# Antibody variants against NMB0681

The target is the putative sulfur carrier protein NMB0681 from Neisseria meningitidis serogroup B.

Target sequence: MNSETLDVTGLKCPLPILRAKKALAQMQQGDVLTVLATDGGAPGDFEAFCRQTGHVLLDASEQDGVFTLVVQHK

Starting antibody Fv, numbered sequentially along each chain: VH: QVQLQESGPGLVKPSQTLSLTCSFSGFSLDAFGSTVGWIRQPSGKGLEWLAHILGSGSIRYNPSLKSRLTISKDTSKNQVSLKITSVTAADTAVYFCAHADFLEQEKNYWGQGTLVTVSS VL: DIQMTQSTSSLSASVGDRVTITCRASQSIDDDLNWYQQKPGKAVKLLIYYASSLASGVPSRFSGSGSGTDYTLTISSLQQEDFATYFCQQVYNLPQTFGQGTKLEIK

Here is the predicted structure of the unmutated complex.
């Protein structure tokens, strides 16, 4: 199981999702992508993204205006 | 079958507000990933992206025009609207609406465009 | 803003020719590039997305290649219906931006 971090702070919808989708396409089942985002819609977007794609949203947290979204590849 | 059709006034006087409507079928703008955007092409010139709106309601504008642009949707009517305030001759163009999907990037469909002329 | 440059605005070719159209981005766009076909009075048609992926229903004579800042659309054997204007679009950053187009004309 590999772990990668994707920094999409400063990017606005839909760019964080687009970058995450691209990163996940280079990963294998069970790998974990940690996404750092500042767009206010990111938590809801990643919830919907994971629901629609089958990836698993393991955690969604916020600290100091930065969301941390932990996605496990299906 | 995805279809989009633009409608607009044809002729608008300078300083007025230009209002455009995109009517579409064959997809749901409420679906996650769905977008509808506006692109224009002045005569003999290149294409300029203006704005898009997502199923979530998220909106982005081209920063060069954003103070004059308003995009909105009415998903019950399958319509997206664009307004451009304080128009000048520089706003004369063919206006296109387009559907894209940021999860399924092969889904990309345009209307045929509608000409808007800004003239005294 | 990311500028997209198509260095050739007009290109003459004959049916059966191999045609290459180029597009350069002012910065790396990580393959977030679409190619479109535009004909007068018709809806714009997506040919290629993600730099090299062929859109559904598009003939296999169309292909896309390139990376980073330099991208190419190739038509391997030109057909009568391929005479049109072709343009690229980056979708890496906002605002999305387009090349100015390359008009492909009958020689």
């Amino acid at each position: 199981m590999n772990s990668e971090t994707l920094d999409v702070t400063g990017l606005k919808c839909p760019l964080p999702i687009l970058r995450a989708k691209k990163a996940l396409a280079q990963m294998q089942q069970g790998d974990v992508l940690t996404v750092l985002a500042t767009d206010g819609g990111a938590p809801g977007d990643f919830e919907a993204f994971c629901r629609q794609t089958g990836h698993v949203l393991l955690d969604a947290s916020e600290q100091d205006g930065v969301f941390t979204l932990v996605v496990q590849h299906k | 079958q995805v279809q989009l059709q633009e409608s607009g006034p044809g002729l608008v006087k300078p300083s007025q507000t230009l209002s455009l409507t995109c009517s579409f079928s064959g997809f749901s703008l409420d679906a996650f990933g769905s977008t509808v955007g506006w692109i224009r092409q002045p005569s003999g010139k290149g294409l300029e992206w203006l704005a898009h709106i997502l199923g979530s309601g998220s909106i982005r504008y081209n920063p060069s025009l954003k103070s004059r642009l308003t995009i909105s949707k009415d998903t019950s009517k399958n319509q997206v609207s664009l307004k451009i305030t304080s128009v000048t001759a520089a706003d004369t163009a063919v206006y296109f609406c387009a559907h894209a999907d940021f999860l399924e990037q092969e889904k990309n469909y345009w209307g045929q465009g509608t000409l808007v002329t800004v003239s005294s | 803003d990311i500028q997209m440059t198509q260095s050739t605005s007009s290109l003459s070719a004959s049916v059966g020719d191999r045609v290459t159209i180029t597009c350069r981005a002012s910065q790396s766009i990580d393959d977030d590039l679409n190619w479109y076909q535009q004909k007068p009075g018709k809806a714009v048609k997506l040919l290629i997305y993600y730099a090299s992926s062929l859109a559904s229903g598009v003939p296999s004579r169309f292909s896309g290649s390139g990376s980073g800042t330099d991208y190419t659309l190739t038509i391997s054997s030109l057909q009568q219906e391929d005479f049109a204007t072709y343009f690229c679009q980056q979708v890496y950053n906002l605002p999305q931006t387009f090349g100015q187009g390359t008009k492909l004309e009958i020689k």

All structures and binding outcomes here are computational predictions, and none has been measured.

## 1. Light Asp30→Gln

In CDR-L1, light Asp30 holds target Lys22 through a salt bridge and a backbone hydrogen bond. What happens when neutral glutamine replaces it?

Predicted affinity hardly changes, and the starting design remains the running best. Glutamine loses the salt bridge but keeps the hydrogen bond and still rests against the lysine, suggesting that this charge is dispensable.

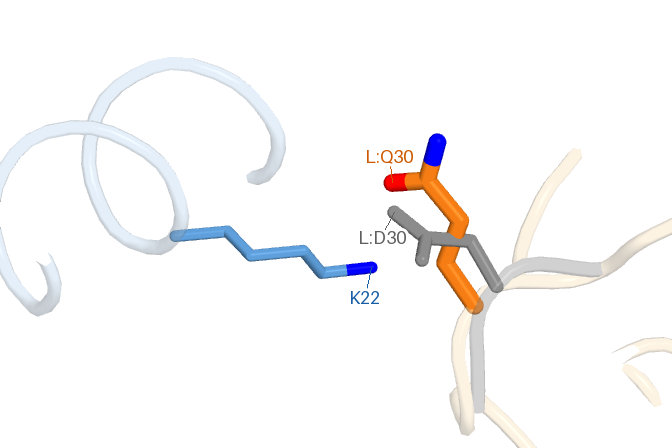
Light Asp30→Gln beside target Lys22, with the old side chain gray, the new one orange and the target blue. These views use one predicted model apiece and draw its polar contacts as dashes; the description keeps to bonds found in a majority of the models.

## 2. Heavy Arg60→Tyr

Heavy Arg60, in CDR-H2, lies against target Lys12 and forms a salt bridge with target Asp39. How does an aromatic ring fare here?

The variant ranks worse and is set aside. The antibody docks differently, with the tyrosine meeting target Asn2, Met27, Gln28 and Asp31. The rigid ring may fit the original site poorly.

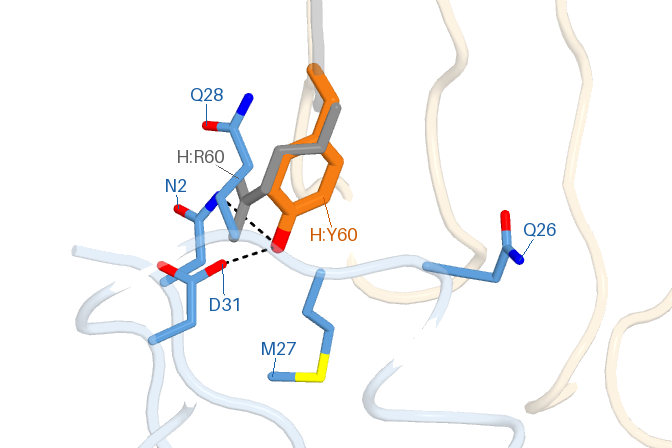
Heavy Arg60→Tyr with target Asn2, Gln26, Met27, Gln28 and Asp31, the old binder overlaid on the new pose.

## 3. Heavy Phe32→Leu / heavy Phe102→Thr / light Asp32→Gly

Heavy Phe32 (CDR-H1) contacts target Ile17, Asp45, Ala48, Phe49 and Gln52, while heavy Phe102 (CDR-H3) covers target Pro14, Ile17 and Leu18. Light Asp32 (CDR-L1) pairs with target Lys22. What if all three shrink?

This variant is predicted to bind far more weakly and is dropped. No reliable binding arrangement emerges. Losing two rings and a salt bridge plausibly removes too much support, though the effects cannot be separated.

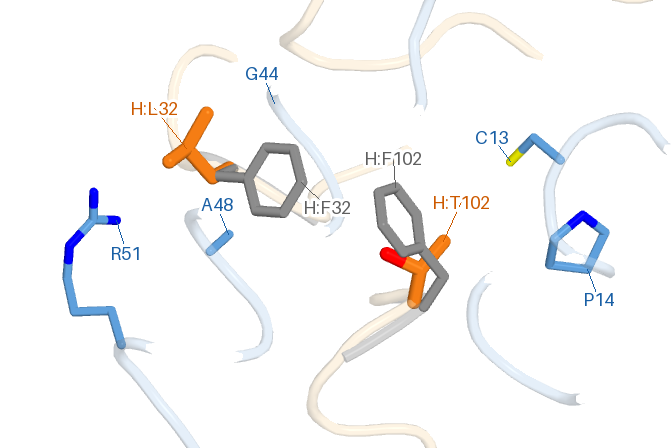
Heavy Phe32→Leu / heavy Phe102→Thr with target Cys13, Pro14, Gly44, Ala48 and Arg51, the old binder overlaid on the new pose.

## 4. Light Asp32→Glu

Light Asp32 forms a salt bridge with target Lys22. Does lengthening it by one carbon matter?

Predicted affinity decreases, so aspartate stays. Glutamate keeps the bridge, but light Asp30 loses its own, and light Tyr50 trades contact with target Lys22 for a hydrogen bond to target Lys21. The longer acid may disturb the arrangement around Lys22.

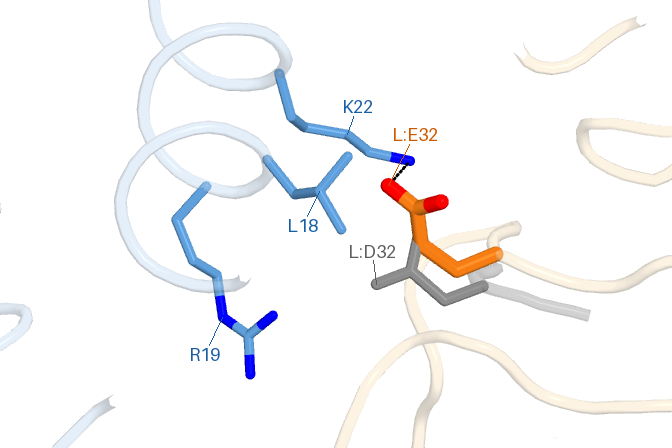
Light Asp32→Glu with target Leu18, Arg19 and Lys22.

## 5. Heavy Phe32→Tyr / light Asp32→Ile / light Tyr92→Ala

Heavy Phe32 sits by target Ile17 and Phe49, light Asp32 pairs with target Lys22, and light Tyr92 (CDR-L3) leans on target Arg19. What comes of adding a hydroxyl, removing a charge and trimming a ring?

The result is expected to be a weaker binder and is not kept. Heavy Tyr32 hydrogen-bonds to target Asp45 but leaves Ile17, Phe49 and Gln52. Light Ile32 touches target Arg19 and Lys22 without a salt bridge, and light Ala92 retains only its backbone hydrogen bond. The new contacts apparently fail to repay these losses.

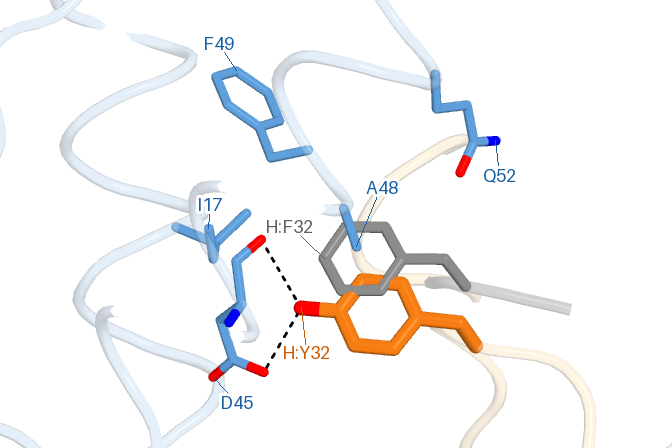
Heavy Phe32→Tyr with target Ile17, Asp45, Ala48, Phe49 and Gln52.

## 6. Heavy Leu103→Tyr

In CDR-H3, heavy Leu103 nestles against target Phe49 and Gln52, and its backbone hydrogen-bonds to target Lys21. What does a larger side chain do?

It ranks far worse, and leucine stays. The complex is too uncertain for its contacts to be read. One inference is that this spot cannot accommodate tyrosine's bulk or polar tip.

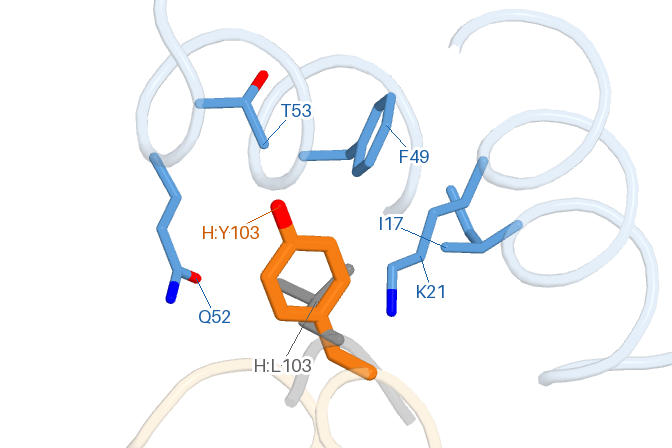
Heavy Leu103→Tyr with target Ile17, Lys21, Phe49, Gln52 and Thr53.

## 7. Heavy Phe102→Thr / heavy Gln105→Thr / light Tyr92→Glu

Heavy Phe102 covers target Pro14, Ile17 and Leu18, nearby heavy Gln105 grazes target Leu18 and Lys21, and light Tyr92 meets target Arg19. How do two threonines and an acid compare?

Predicted affinity decreases sharply, leaving the running best unchanged. Glutamate could in principle pair with the arginine, but no dependable pose is found. Lost aromatic surface is a plausible cause, with no single mutation isolated.

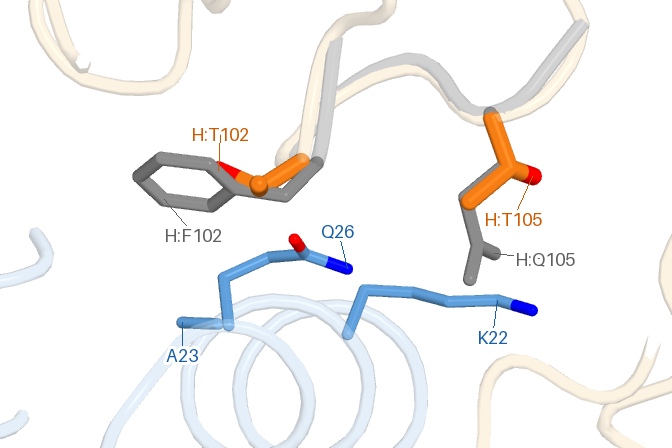
Heavy Phe102→Thr / heavy Gln105→Thr with target Lys22, Ala23 and Gln26, the old binder overlaid on the new pose.

## 8. Light Gln96→Leu

Light Gln96, in CDR-L3, makes no consistent contact with the target. What changes if it becomes hydrophobic?

The variant ranks about the same and is not adopted. Heavy Leu54 and Arg60 gain contact with target Cys13, while heavy Leu103 leaves target Gln52. The new leucine itself still has no lasting contact, which probably explains the small effect.

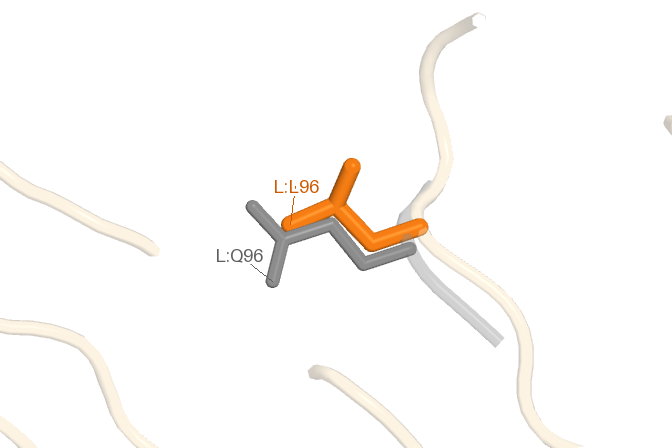
Light Gln96→Leu, with no target residue near enough to draw.

## 9. Light Asp30→Lys

Light Asp30 offers a negative charge and a backbone hydrogen bond to target Lys22. What does reversing the charge do?

Predicted binding is essentially unchanged, and aspartate is retained. The salt bridge disappears, but the backbone hydrogen bond survives, as it did with glutamine. The main chain seems to matter more here than the side chain.

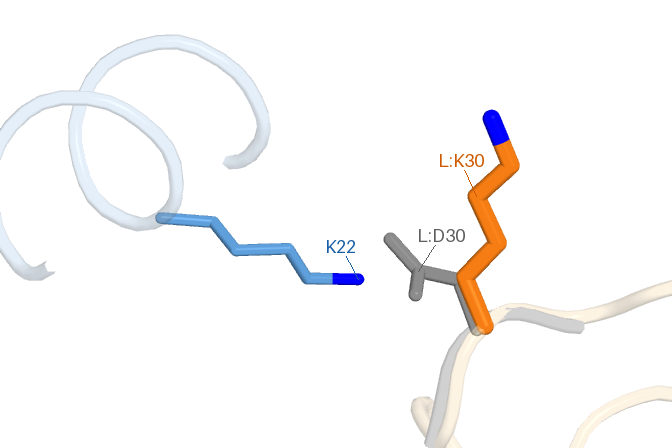
Light Asp30→Lys beside target Lys22.

## 10. Heavy Leu54→Ser

Heavy Leu54, in CDR-H2, only brushes target Cys13 and Pro14. How does a small polar residue do in its place?

The variant is predicted to bind more tightly and becomes the running best. Serine makes no persistent contact with the target, so the contacts do not explain the gain.

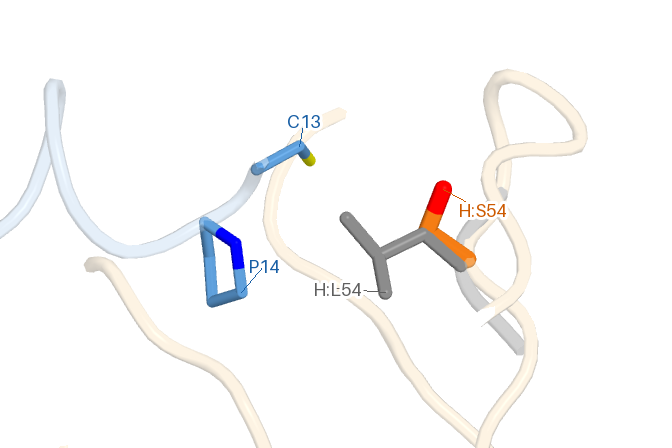
Heavy Leu54→Ser with target Cys13 and Pro14.

## 11. Heavy Phe32→Asn / heavy Gly33→His / light Asp32→Glu

Heavy Phe32 lies against the target helices around Ala48 and Phe49, heavy Gly33 has no regular partner, and light Asp32 pairs with target Lys22. What follows from a more polar CDR-H1 and a longer acid?

This combination ranks far worse and is discarded. Its placement on the target is unreliable. The glutamate was already unfavorable alone, and removing the ring or restricting the flexible glycine position may add to the cost.

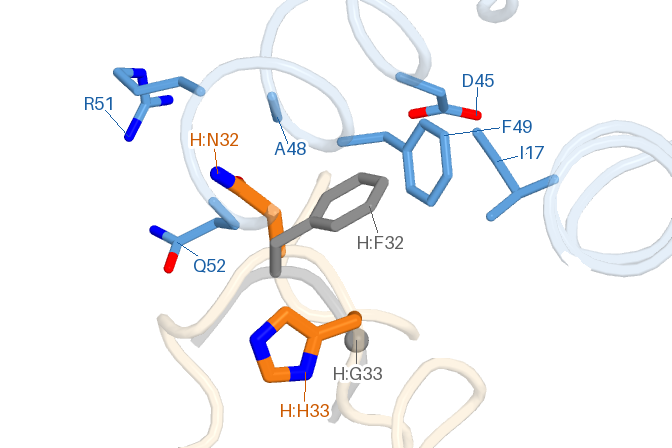
Heavy Phe32→Asn / heavy Gly33→His with target Ile17, Asp45, Ala48, Phe49, Arg51 and Gln52.

## 12. Heavy Arg60→Glu / heavy Phe102→Met / light Val91→Lys

In the running best, heavy Arg60 touches target Lys12 and hydrogen-bonds to the backbone of target Cys13. Heavy Phe102 covers target Pro14, Ile17 and Leu18, the last also grazed by light Val91 (CDR-L3). What do two charge changes and a methionine bring?

Predicted affinity holds about level, so the running best stands. Heavy Met102 keeps target Pro14 and Ile17, perhaps preserving enough hydrophobic cover. Heavy Glu60 sits near like-charged target Asp39, and light Lys91 skims target Leu15. A new hydrogen bond from heavy His52 to the target Cys13 backbone may offset any repulsion.

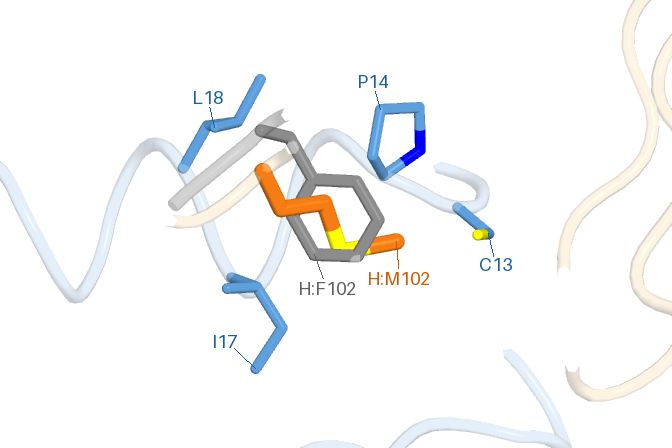
Heavy Phe102→Met with target Cys13, Pro14, Ile17 and Leu18.

## 13. Heavy Arg60→His / heavy Phe102→Trp / light Asp30→Lys

Heavy Arg60 meets target Lys12 and Cys13, heavy Phe102 spans target Pro14, Ile17 and Leu18, and light Asp30 pairs with target Lys22. How do histidine, a larger ring and a reversed charge combine?

The variant is expected to be a much weaker binder and is rejected. Heavy His60 and light Lys30 preserve their positions' hydrogen bonds, while heavy Trp102 gains target Cys13 but loses Ile17. Since the lysine was tolerated alone, suspicion falls on the heavy-chain mutations, possibly through tryptophan's bulk.

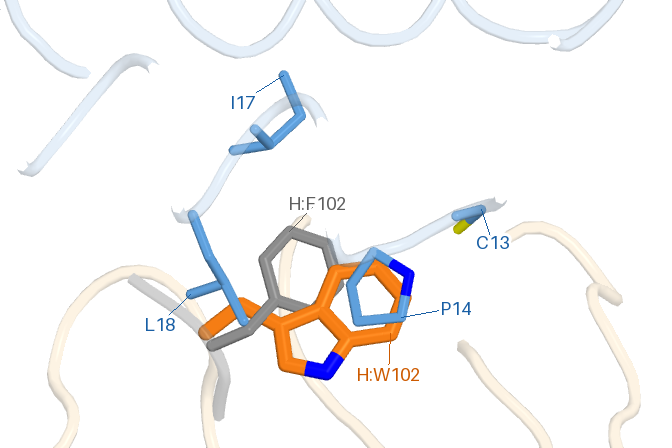
Heavy Phe102→Trp with target Cys13, Pro14, Ile17 and Leu18.

## 14. Heavy Arg60→Asn

Heavy Arg60 hydrogen-bonds to the target Cys13 backbone while lying against target Lys12. What happens with a short, neutral amide?

Predicted affinity increases, making this the running best. Asparagine keeps the hydrogen bond and leaves the lysine, and light Leu94 gains contact with target Leu15. The benefit may come from holding the target loop without bringing a long, positive side chain beside Lys12.

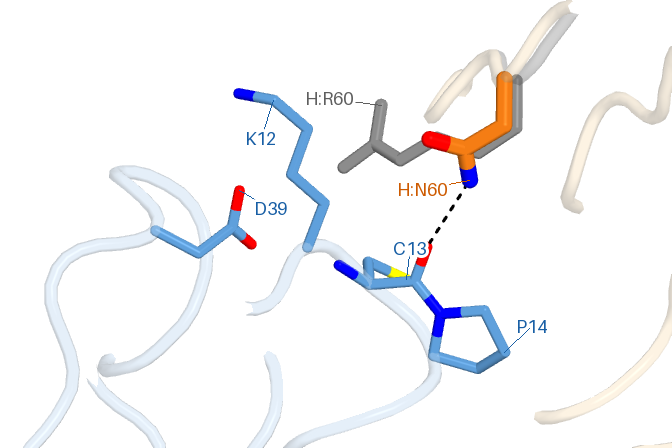
Heavy Arg60→Asn with target Lys12, Cys13, Pro14 and Asp39.

## 15. Heavy Phe32→Lys / heavy Ser58→Met / light Val91→Tyr

Heavy Phe32 contacts target Ile17, Asp45, Ala48 and Phe49. Heavy Ser58 (CDR-H2) touches target Cys13, and light Val91 now skims target Leu15. What if the first becomes charged and the others grow?

The variant ranks about level and is not carried forward. Heavy Lys32 retains only target Ala48, but heavy Met58 reaches target Gly41 as well as Cys13, and light Tyr91 takes over target Leu18 from heavy Phe102. The added contacts may balance those lost.

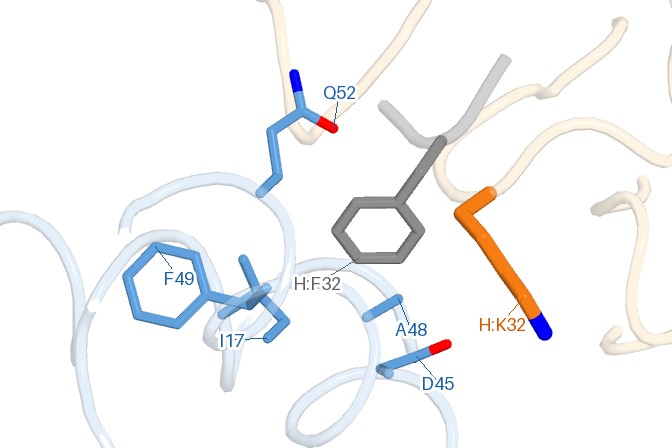
Heavy Phe32→Lys with target Ile17, Asp45, Ala48, Phe49 and Gln52.

## 16. Heavy Ser54→Leu / heavy Ser58→Ala / light Gln96→Trp

Neither heavy Ser54 nor light Gln96 consistently touches the target, while heavy Ser58 meets target Cys13. What is the effect of making all three more hydrophobic?

The variant ranks better and becomes the running best. The restored heavy Leu54 settles against target Cys13 and Pro14, and heavy Ala58 keeps contact with Cys13. Light Trp96 reaches target Leu15, which leucine at that position did not. Broader hydrophobic cover is a likely reason, though no one mutation can take the credit.

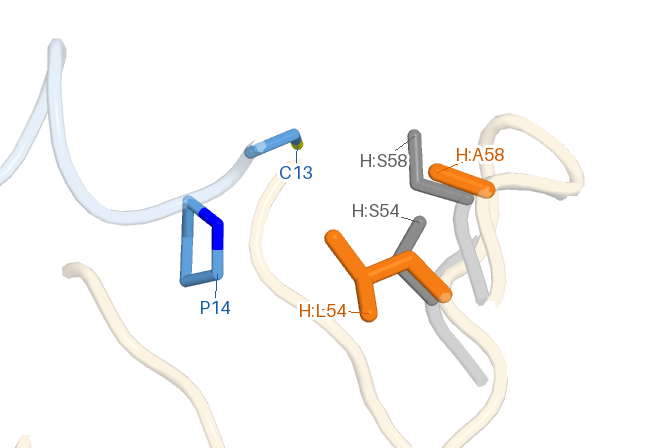
Heavy Ser54→Leu / heavy Ser58→Ala with target Cys13 and Pro14.

## What the predictions favor

Variant 16 is the overall best and ranks far better than the start, with a confidently modelled interface. Its net mutations are heavy Ser58→Ala / heavy Arg60→Asn / light Gln96→Trp.

Final sequence: VH: QVQLQESGPGLVKPSQTLSLTCSFSGFSLDAFGSTVGWIRQPSGKGLEWLAHILGSGAINYNPSLKSRLTISKDTSKNQVSLKITSVTAADTAVYFCAHADFLEQEKNYWGQGTLVTVSS VL: DIQMTQSTSSLSASVGDRVTITCRASQSIDDDLNWYQQKPGKAVKLLIYYASSLASGVPSRFSGSGSGTDYTLTISSLQQEDFATYFCQQVYNLPWTFGQGTKLEIK

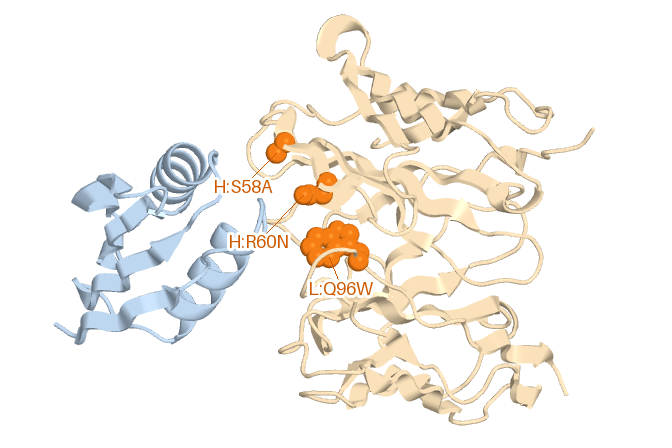
The final complex, with the target pale blue, the binder pale orange and side chains that differ from the start as orange spheres.

The predictions favor well-sized hydrophobic side chains against the target helices: heavy Phe102 over target Pro14, Ile17 and Leu18, and heavy Phe32 and Leu103 at target Phe49. Heavy Met102 and Lys32 are each tolerated in one combination, so neither ring appears indispensable.

Around the target loop, they favor a neutral hydrogen-bonding partner, heavy Asn60, for the Cys13 backbone. The best combination adds nonpolar cover, with heavy Leu54 and Ala58 at target Cys13 and light Leu94 and Trp96 at target Leu15, although serine also does well at heavy position 54.

Target Lys22 appears to prefer a short acid at light position 32, whereas charge at light position 30 matters little. Target Arg19 is met by the ring and backbone of light Tyr92.

The predictions argue most directly against tyrosine at heavy positions 60 and 103 and glutamate at light position 32. Threonine and tryptophan at heavy position 102 also look best avoided, though that evidence comes only from combined mutations.